Client: How does a nanobody hold a site where greasy side chains, acidic groups and exposed loop backbone lie close together? My target is listed as 3-phosphoglycerate kinase from Gammaproteobacteria, possibly a single domain.

Target: MKLWSWLMLLIFTSCANTYGDFLPIDLDGNYRDVGIRVDASYIGNLAAIELENTSNDLLDCKGVFHSGPEQDVIRRVVLAPGSETLLSAKFFRHVIRLKININCEVSS

Starting nanobody: DVQLQASGGGSVQAGGSLRLSCVASQNVSIFLLLGWYRQVPGSQRERVALILGEYTGYAGSVEGRFTISRDNAKNSIYLQMNNLKPEDSAVYYCRAALYPFYWGQGTQVTVSS

A model of the two together, with the target as the first chain:
Amino acid sequence: MKLWSWLMLLIFTSCANTYGDFLPIDLDGNYRDVGIRVDASYIGNLAAIELENTSNDLLDCKGVFHSGPEQDVIRRVVLAPGSETLLSAKFFRHVIRLKININCEVSS
Amino acid sequence: DVQLQASGGGSVQAGGSLRLSCVASQNVSIFLLLGWYRQVPGSQRERVALILGEYTGYAGSVEGRFTISRDNAKNSIYLQMNNLKPEDSAVYYCRAALYPFYWGQGTQVTVSS
């Protein structure tokens, strides 16, 4: 009888940190016209956006990560021409639906 | 400053397996995001498998068939690809990101029917 319980526990723990199918992210804001490319993802309670500055300008970017009732996470970065970076946010709960607002403008 | 070298591509029959490797010139444990992406000519690059912090995630089309892993001692990440299908044919790229971030050169995978 006790051997069954261990088999059931092993099954549950083997799936703990592995996730299938990348979920869609609601991305908005003014970034495409100034030459920022965005690739966004979230897994578990972590969200990340990869930003690439494809323009010849120095760009000042602000990202706002929103997940359910939790407080928004704000990240800022200045990207040199041709550079890429990662902005990330960690929430208390698993992210079910992620909304990210990204605004970039030419930095003087 | 971080260089990524992808290898392990090649040709295989449908249903076969391949293991891609990506060796970094620095310790892979410092990166928040490690991943494999693929691109078919004329299409946008798509995410295949990611390690993000302590989590792993997969595109729905490869879940259950592909496995991403990391070996910190060898400064490497891997993509084990099983039960390959012709639609998996692409150039596969590895990636490591923290700040700044880096791409590998890519390795071709071709799956014949």

Consultant: It has to cover the nonpolar surface while giving polar groups partners to replace water. All the structures and binding changes here are computed predictions, not observations. Numbering runs sequentially along each chain, without an antibody scheme.

Client: Taking the start as the running best, what does R to W at position 95, in CDR3, do?

Consultant: It is predicted to weaken binding. The binder's R95 forms salt bridges with the target's E50 and E84. The mutant has no reliable pose, but losing a positive charge between two carboxylates is a plausible cause.

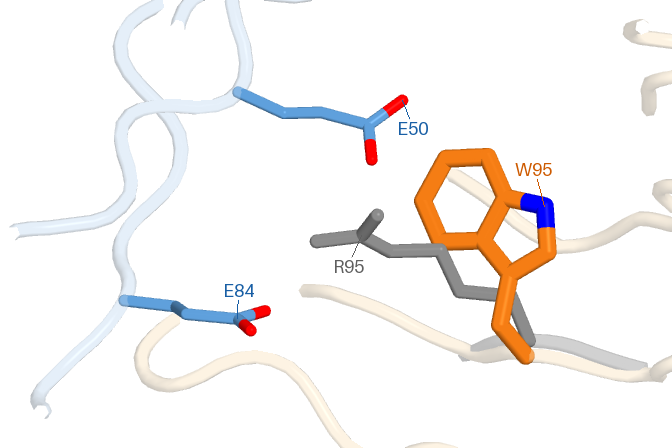
R to W at position 95, overlaid on the earlier pose, with the old side chain gray, the new one orange and target E50 and E84 blue. The close-ups each come from a single predicted structure, whose polar contacts are dashed; some don't hold up in repeat predictions, and the text doesn't count them.

Client: And Y to L at position 58, in CDR2?

Consultant: Predicted binding is about unchanged, so tyrosine stays. Leucine gives up packing against target T18 but keeps the backbone hydrogen bonds to Y19 and D21, which suggests the ring adds little.

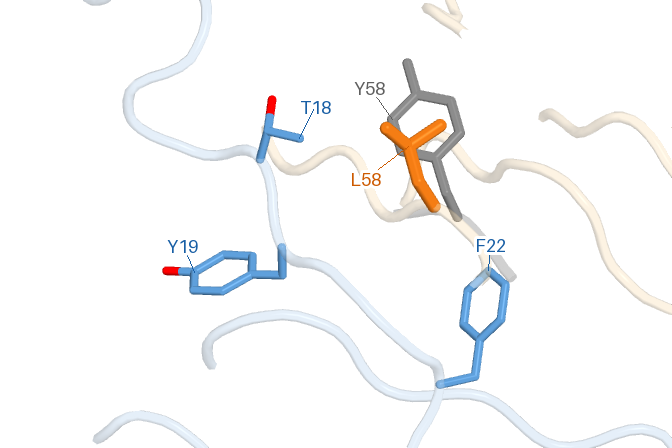
Y to L at position 58, beside target T18, Y19 and F22.

Client: What about L to M at position 32, in CDR1?

Consultant: This mutant is expected to be a weaker binder. Binder L32 rests against target L86, while methionine cannot be placed with confidence. Both are nonpolar, and the contacts leave the loss unexplained.

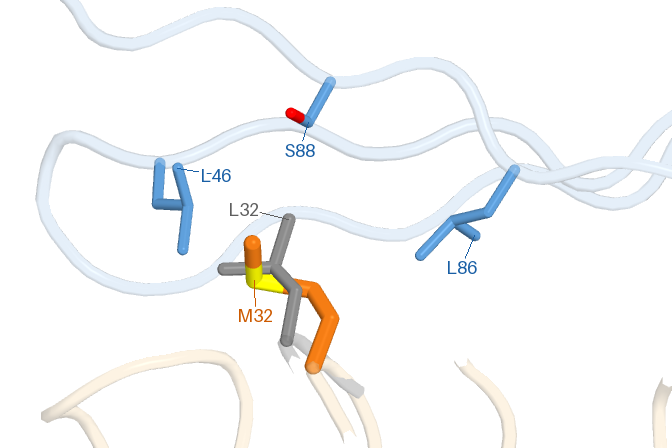
L to M at position 32, near target L46, L86 and S88.

Client: L to R at position 52, in CDR2?

Consultant: That is computed to be unfavorable. The leucine lies against target I43 and L46. No dependable pose emerges for arginine, whose charge probably suits that greasy patch poorly.

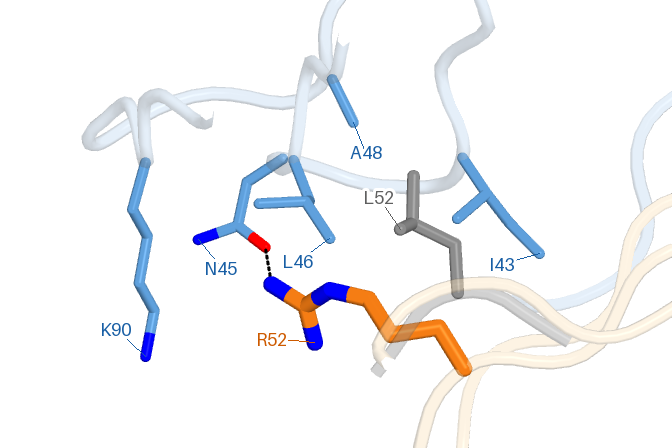
L to R at position 52, with target I43, L46 and A48.

Client: Suppose L to F at position 32 comes with Y to F at position 55, in CDR2.

Consultant: The pair is computed to be about neutral, and neither is kept. Binder F32 reaches target L46 and S88 as well as L86. Binder F55 retains the packing on target N17, Y19, I43, G44 and L46 but, lacking a hydroxyl, loses the hydrogen bond to N45. Gain and loss may cancel.

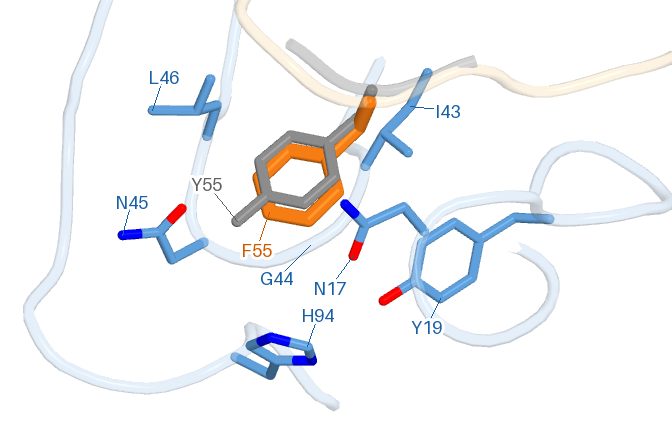
Y to F at position 55, among target N17, Y19, I43 and N45.

Client: How does Y to E at position 99, in CDR3, fare?

Consultant: By the model, it is about as likely to bind, so the start remains the running best. Packing against target T85 gives way to hydrogen bonds from the binder's backbone to T85 and L86. The new charge finds no salt bridge.

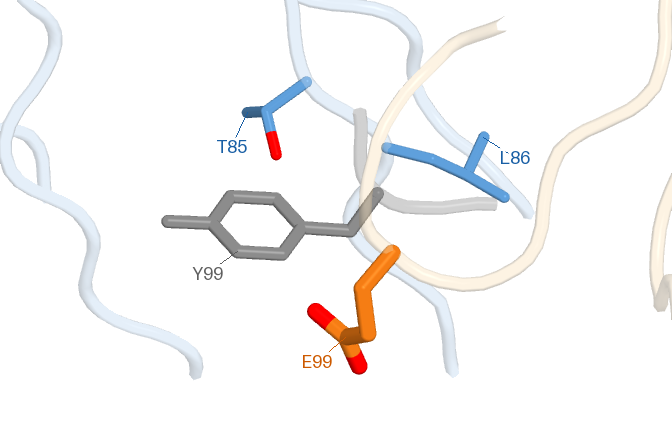
Y to E at position 99, beside target T85 and L86.

Client: What does G to M at position 53, in CDR2, do?

Consultant: It is predicted to weaken binding. The glycine only grazes target L46, and the mutant's pose is uncertain. The loop may need glycine's small size or flexibility, though the contacts cannot settle that.

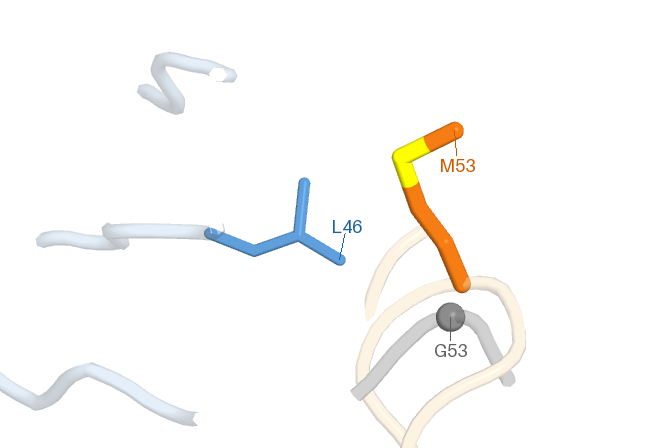
G to M at position 53, near target L46.

Client: And Y to G at position 55 together with Y to E at position 99?

Consultant: This mutant is expected to be a stronger binder and becomes the running best. Binder Y55's broad packing and hydrogen bond shrink to a glancing contact with target I43, and binder E99 only brushes target T85 and L86. Binder T56 also loses its hydrogen bonds to target N17, T18 and Y19.

These losses do not explain the gain. Since E99 alone changes little, G55 seems to matter, by itself or in combination, perhaps by letting CDR2 settle differently.

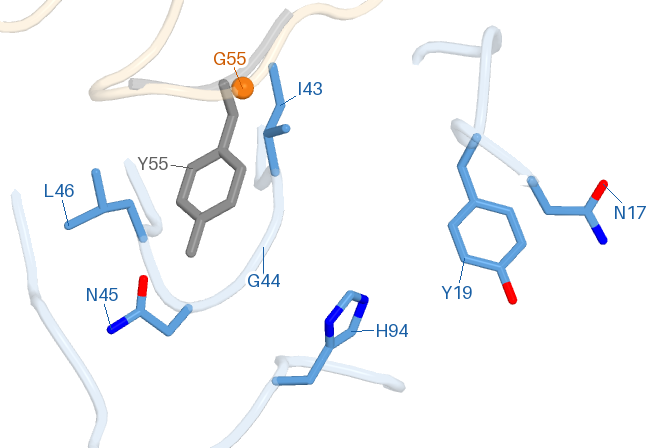
Y to G at position 55, with target N17, Y19, I43 and N45.

Client: On that background, what about L to Y at position 32, L to T at position 52 and Y to V at position 58?

Consultant: By the model, this mutant is far less likely to bind. In the running best, binder L32 leans on target L86, binder L52 nestles among target Y42, I43, L46 and A48, and binder Y58 skims target G20 to F22. The mutant cannot be placed reliably. A small, polar threonine may cover the greasy patch poorly, but no substitution can be blamed alone.

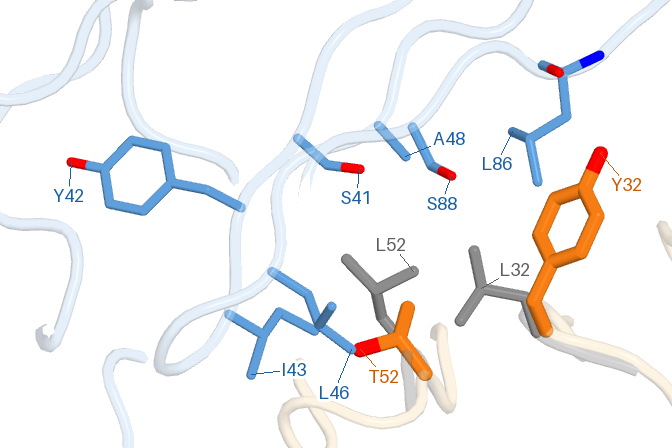
L to T at position 52 and L to Y at position 32, overlaid on the earlier pose, with target Y42, I43, L46 and L86.

Client: L to H at position 33, in CDR1, with L to Y at position 52?

Consultant: The pair is computed to be strongly unfavorable. Binder L33 sits against target E50 and L86, while binder L52 covers the patch around target I43. Both become more polar, rigid rings that may fit badly, but there is no trustworthy pose to show how.

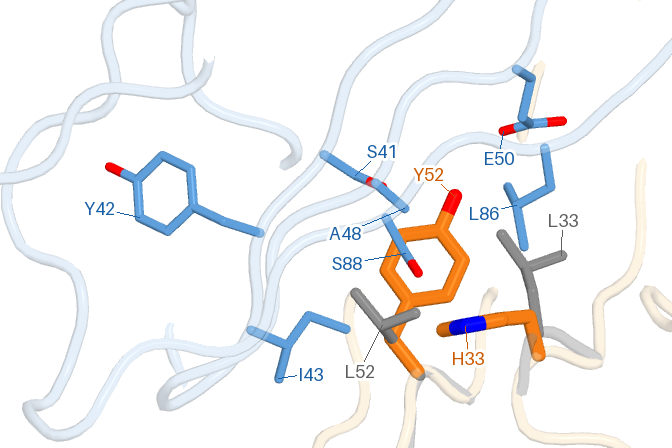
L to Y at position 52 and L to H at position 33, overlaid on the earlier pose, with target I43, A48, E50 and L86.

Client: What happens with T to I at position 56, in CDR2, plus P to N at position 100 and F to L at position 101, in CDR3?

Consultant: Together they are predicted to strengthen binding, and all three join the running best. Binder I56 adds a faint contact with target N17 to the one with I43. Position 100 makes no lasting contact either way, and binder L101 covers target E50, E84, T85 and L86 as phenylalanine does.

Elsewhere, binder L32 reaches target L46 and the binder's framework R47 gains a salt bridge to target D39, while binder L33 leaves target E50. The benefit may be indirect and cannot be assigned to one substitution.

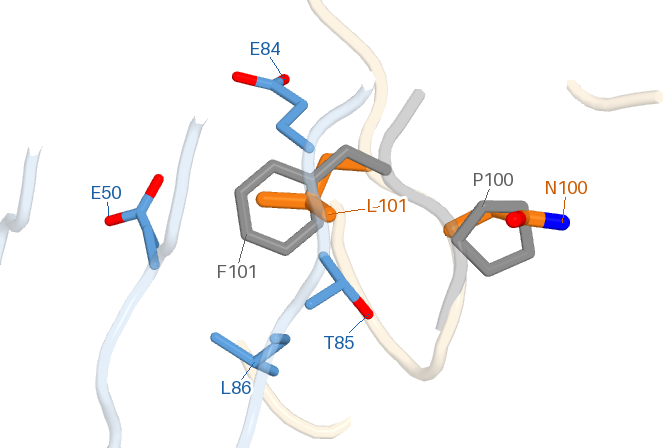
F to L at position 101 and P to N at position 100, with target E50, E84, T85 and L86.

Client: And L to I at position 33, Y to D at position 58 and L back to F at position 101?

Consultant: A weaker binder is expected, so none is kept. Binder I33 adds packing on target E50, binder D58 gains a backbone hydrogen bond to target G20, and binder F101 keeps the same partners. Binder R47 also pairs with target E50, and binder I56 meets target Y19, but binder E99 loses a backbone hydrogen bond to target T85. With mostly gains, the contacts do not account for the result.

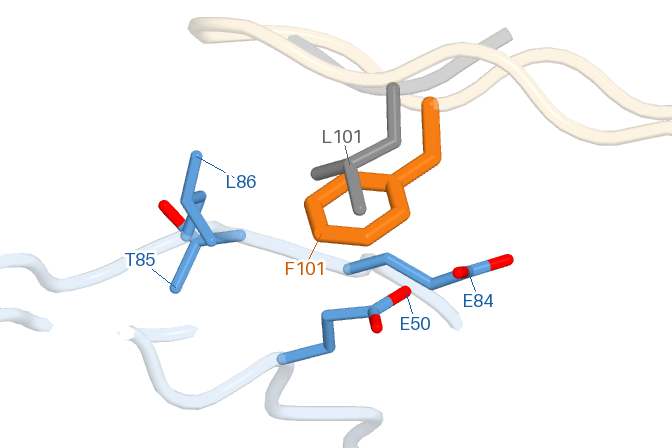
L to F at position 101, against target E50, E84, T85 and L86.

Client: How about A to G at position 97, in CDR3?

Consultant: It is computed to be favorable and is carried forward. Either residue only brushes target L86, but binder L33 regains its packing against target E50. Removing the methyl group may let neighboring side chains sit closer to the target.

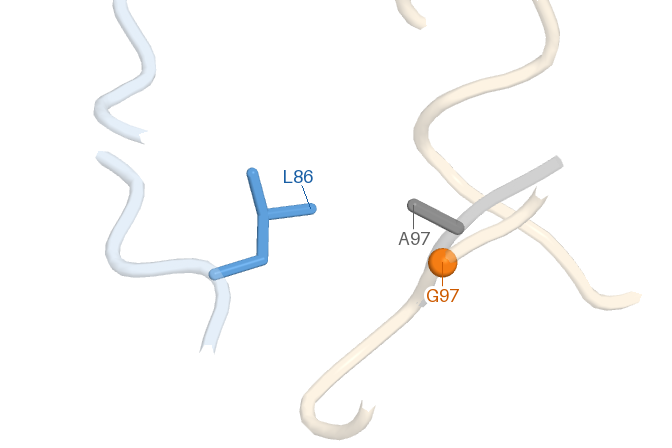
A to G at position 97, near target L86.

Client: Y to S at position 58?

Consultant: This mutant is more likely to bind, by the model, and becomes the running best. The tyrosine here makes only light contact with target T18 and Y19, whereas serine's backbone forms hydrogen bonds with the backbone of target G20 and F22. A small, uncharged side chain may help the two main chains pair.

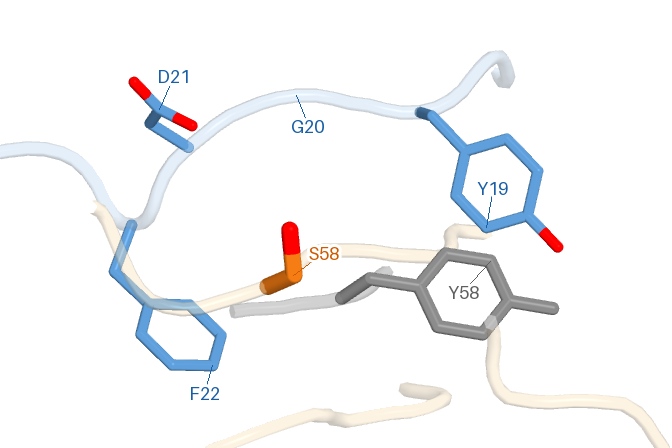
Y to S at position 58, beside target Y19, G20, D21 and F22.

Client: What does L to Y at position 52 do by itself?

Consultant: It is predicted to weaken binding greatly. Leucine fits among target Y42, I43, L46, A47 and A48. Tyrosine keeps I43 and A48 and gains packing and a hydrogen bond with S41, but loses the others. Binder R47 also trades its salt bridge with target E50 for a hydrogen bond to S41. The new polar contacts apparently cannot repay the lost fit.

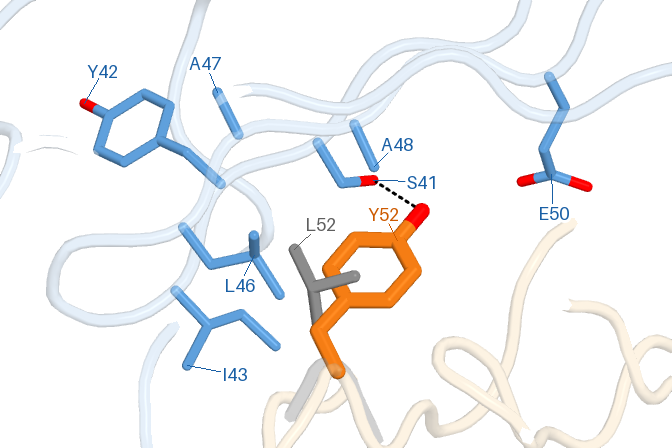
L to Y at position 52, among target S41, Y42, I43, L46 and A48.

Client: And R to Y at position 95?

Consultant: That is computed to be unfavorable. Tyrosine lies against target E50 and hydrogen bonds to it, and the binder's framework Y37 gains a hydrogen bond to target D39. But the salt bridges to target E50 and E84 are gone, which again suggests that the charge matters.

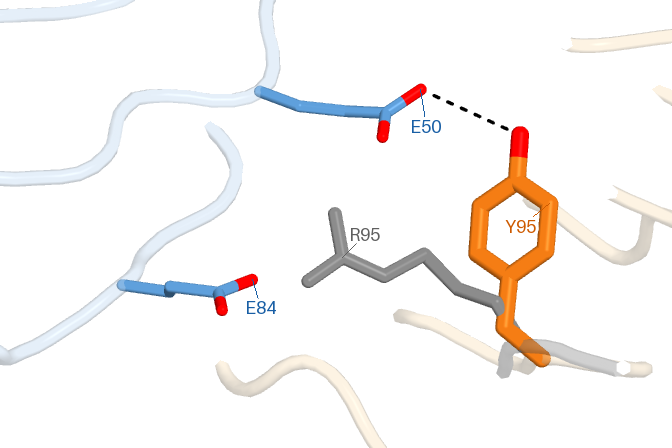
R to Y at position 95, with target E50 and E84.

Client: Suppose E to S at position 54 and G to Y at position 57, both in CDR2, come with L to E at position 101.

Consultant: The mutant is expected to be a much weaker binder. Binder E54 grazes target N17, binder G57 skims target Y19, G20, F22 and I43, and binder L101 lies against target E50 and E84 to L86. Without a reliable pose the causes are tentative: tyrosine may crowd the target's loop, and glutamate may be repelled by the two acids.

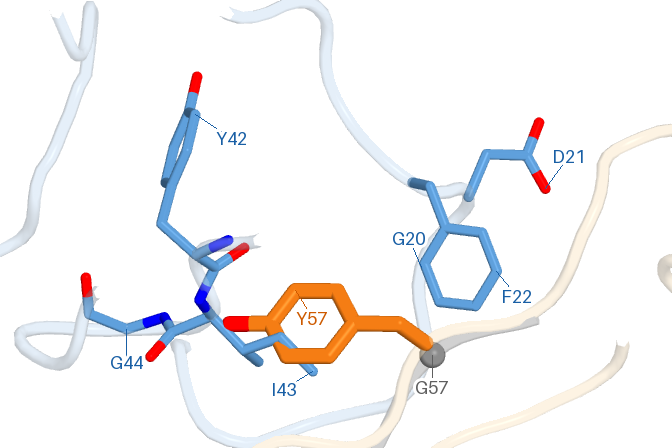
G to Y at position 57, overlaid on the earlier pose, with target G20, F22, Y42 and I43.

Client: What about G to D at position 55 with R to I at position 95?

Consultant: By the model, binding becomes far less likely. Binder D55 gains a hydrogen bond to target N17 and packing on Y19 and I43, but binder I95 loses both salt bridges and hardly reaches target E50. Binder R45 pairs with target E84, binder Y37 bonds to target D39, binder R47 switches from target E50 to D39, and binder L32 leaves target L86. Losing arginine probably contributes, given the other mutants at 95, though aspartate's effect is not isolated.

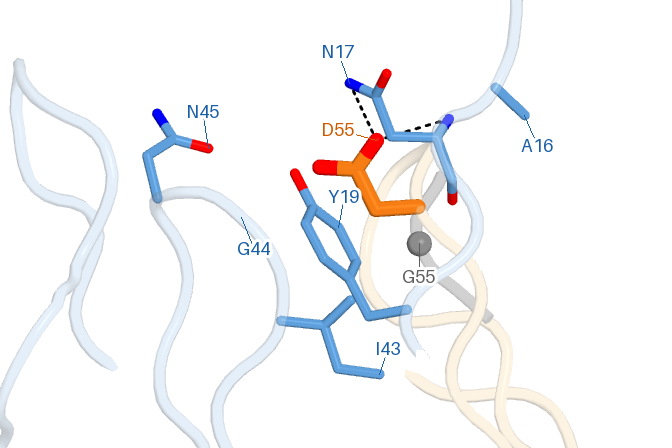
G to D at position 55, near target N17, Y19 and I43.

Client: Which design comes out best overall?

Consultant: The running best reached with serine at 58. It differs from the start by G55, I56, S58, G97, E99, N100 and L101, and it is expected to be a far stronger binder, with a confidently predicted interface.

Final nanobody: DVQLQASGGGSVQAGGSLRLSCVASQNVSIFLLLGWYRQVPGSQRERVALILGEGIGSAGSVEGRFTISRDNAKNSIYLQMNNLKPEDSAVYYCRAGLENLYWGQGTQVTVSS

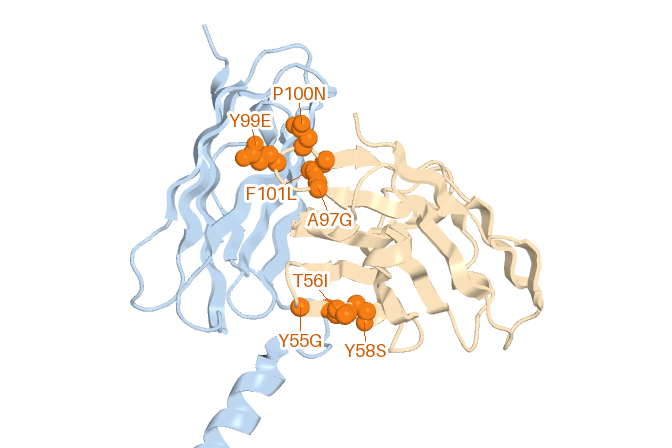
The final complex, with the target pale blue, the binder pale orange and side chains that differ from the start as orange spheres.

Client: So what does this target want from a binder?

Consultant: The predictions favor positive charge and hydrogen bond donors facing target E50 and E84. Binder R95 bridges both, supported by the binder's framework Y37, R47 and W103. They also favor leucines on the nonpolar surface: binder L52 in the patch around target I43 and L46, binder L32, L33 and L101 around target L86, and binder L50, with A59, on target F22.

Backbone pairing completes the modelled interface, from binder S58 to target G20 and F22 and from binder E99 to target L86. Small residues are favored nearby, with glycine at binder positions 53, 97 and probably 55.

The predictions argue against removing the charge at binder position 95, putting a charged or bulky polar residue at 52, or using methionine at 32 or 53. Less certainly, they disfavor bulk at 57 and an acid at 101. Extra contacts alone do not guarantee stronger predicted binding.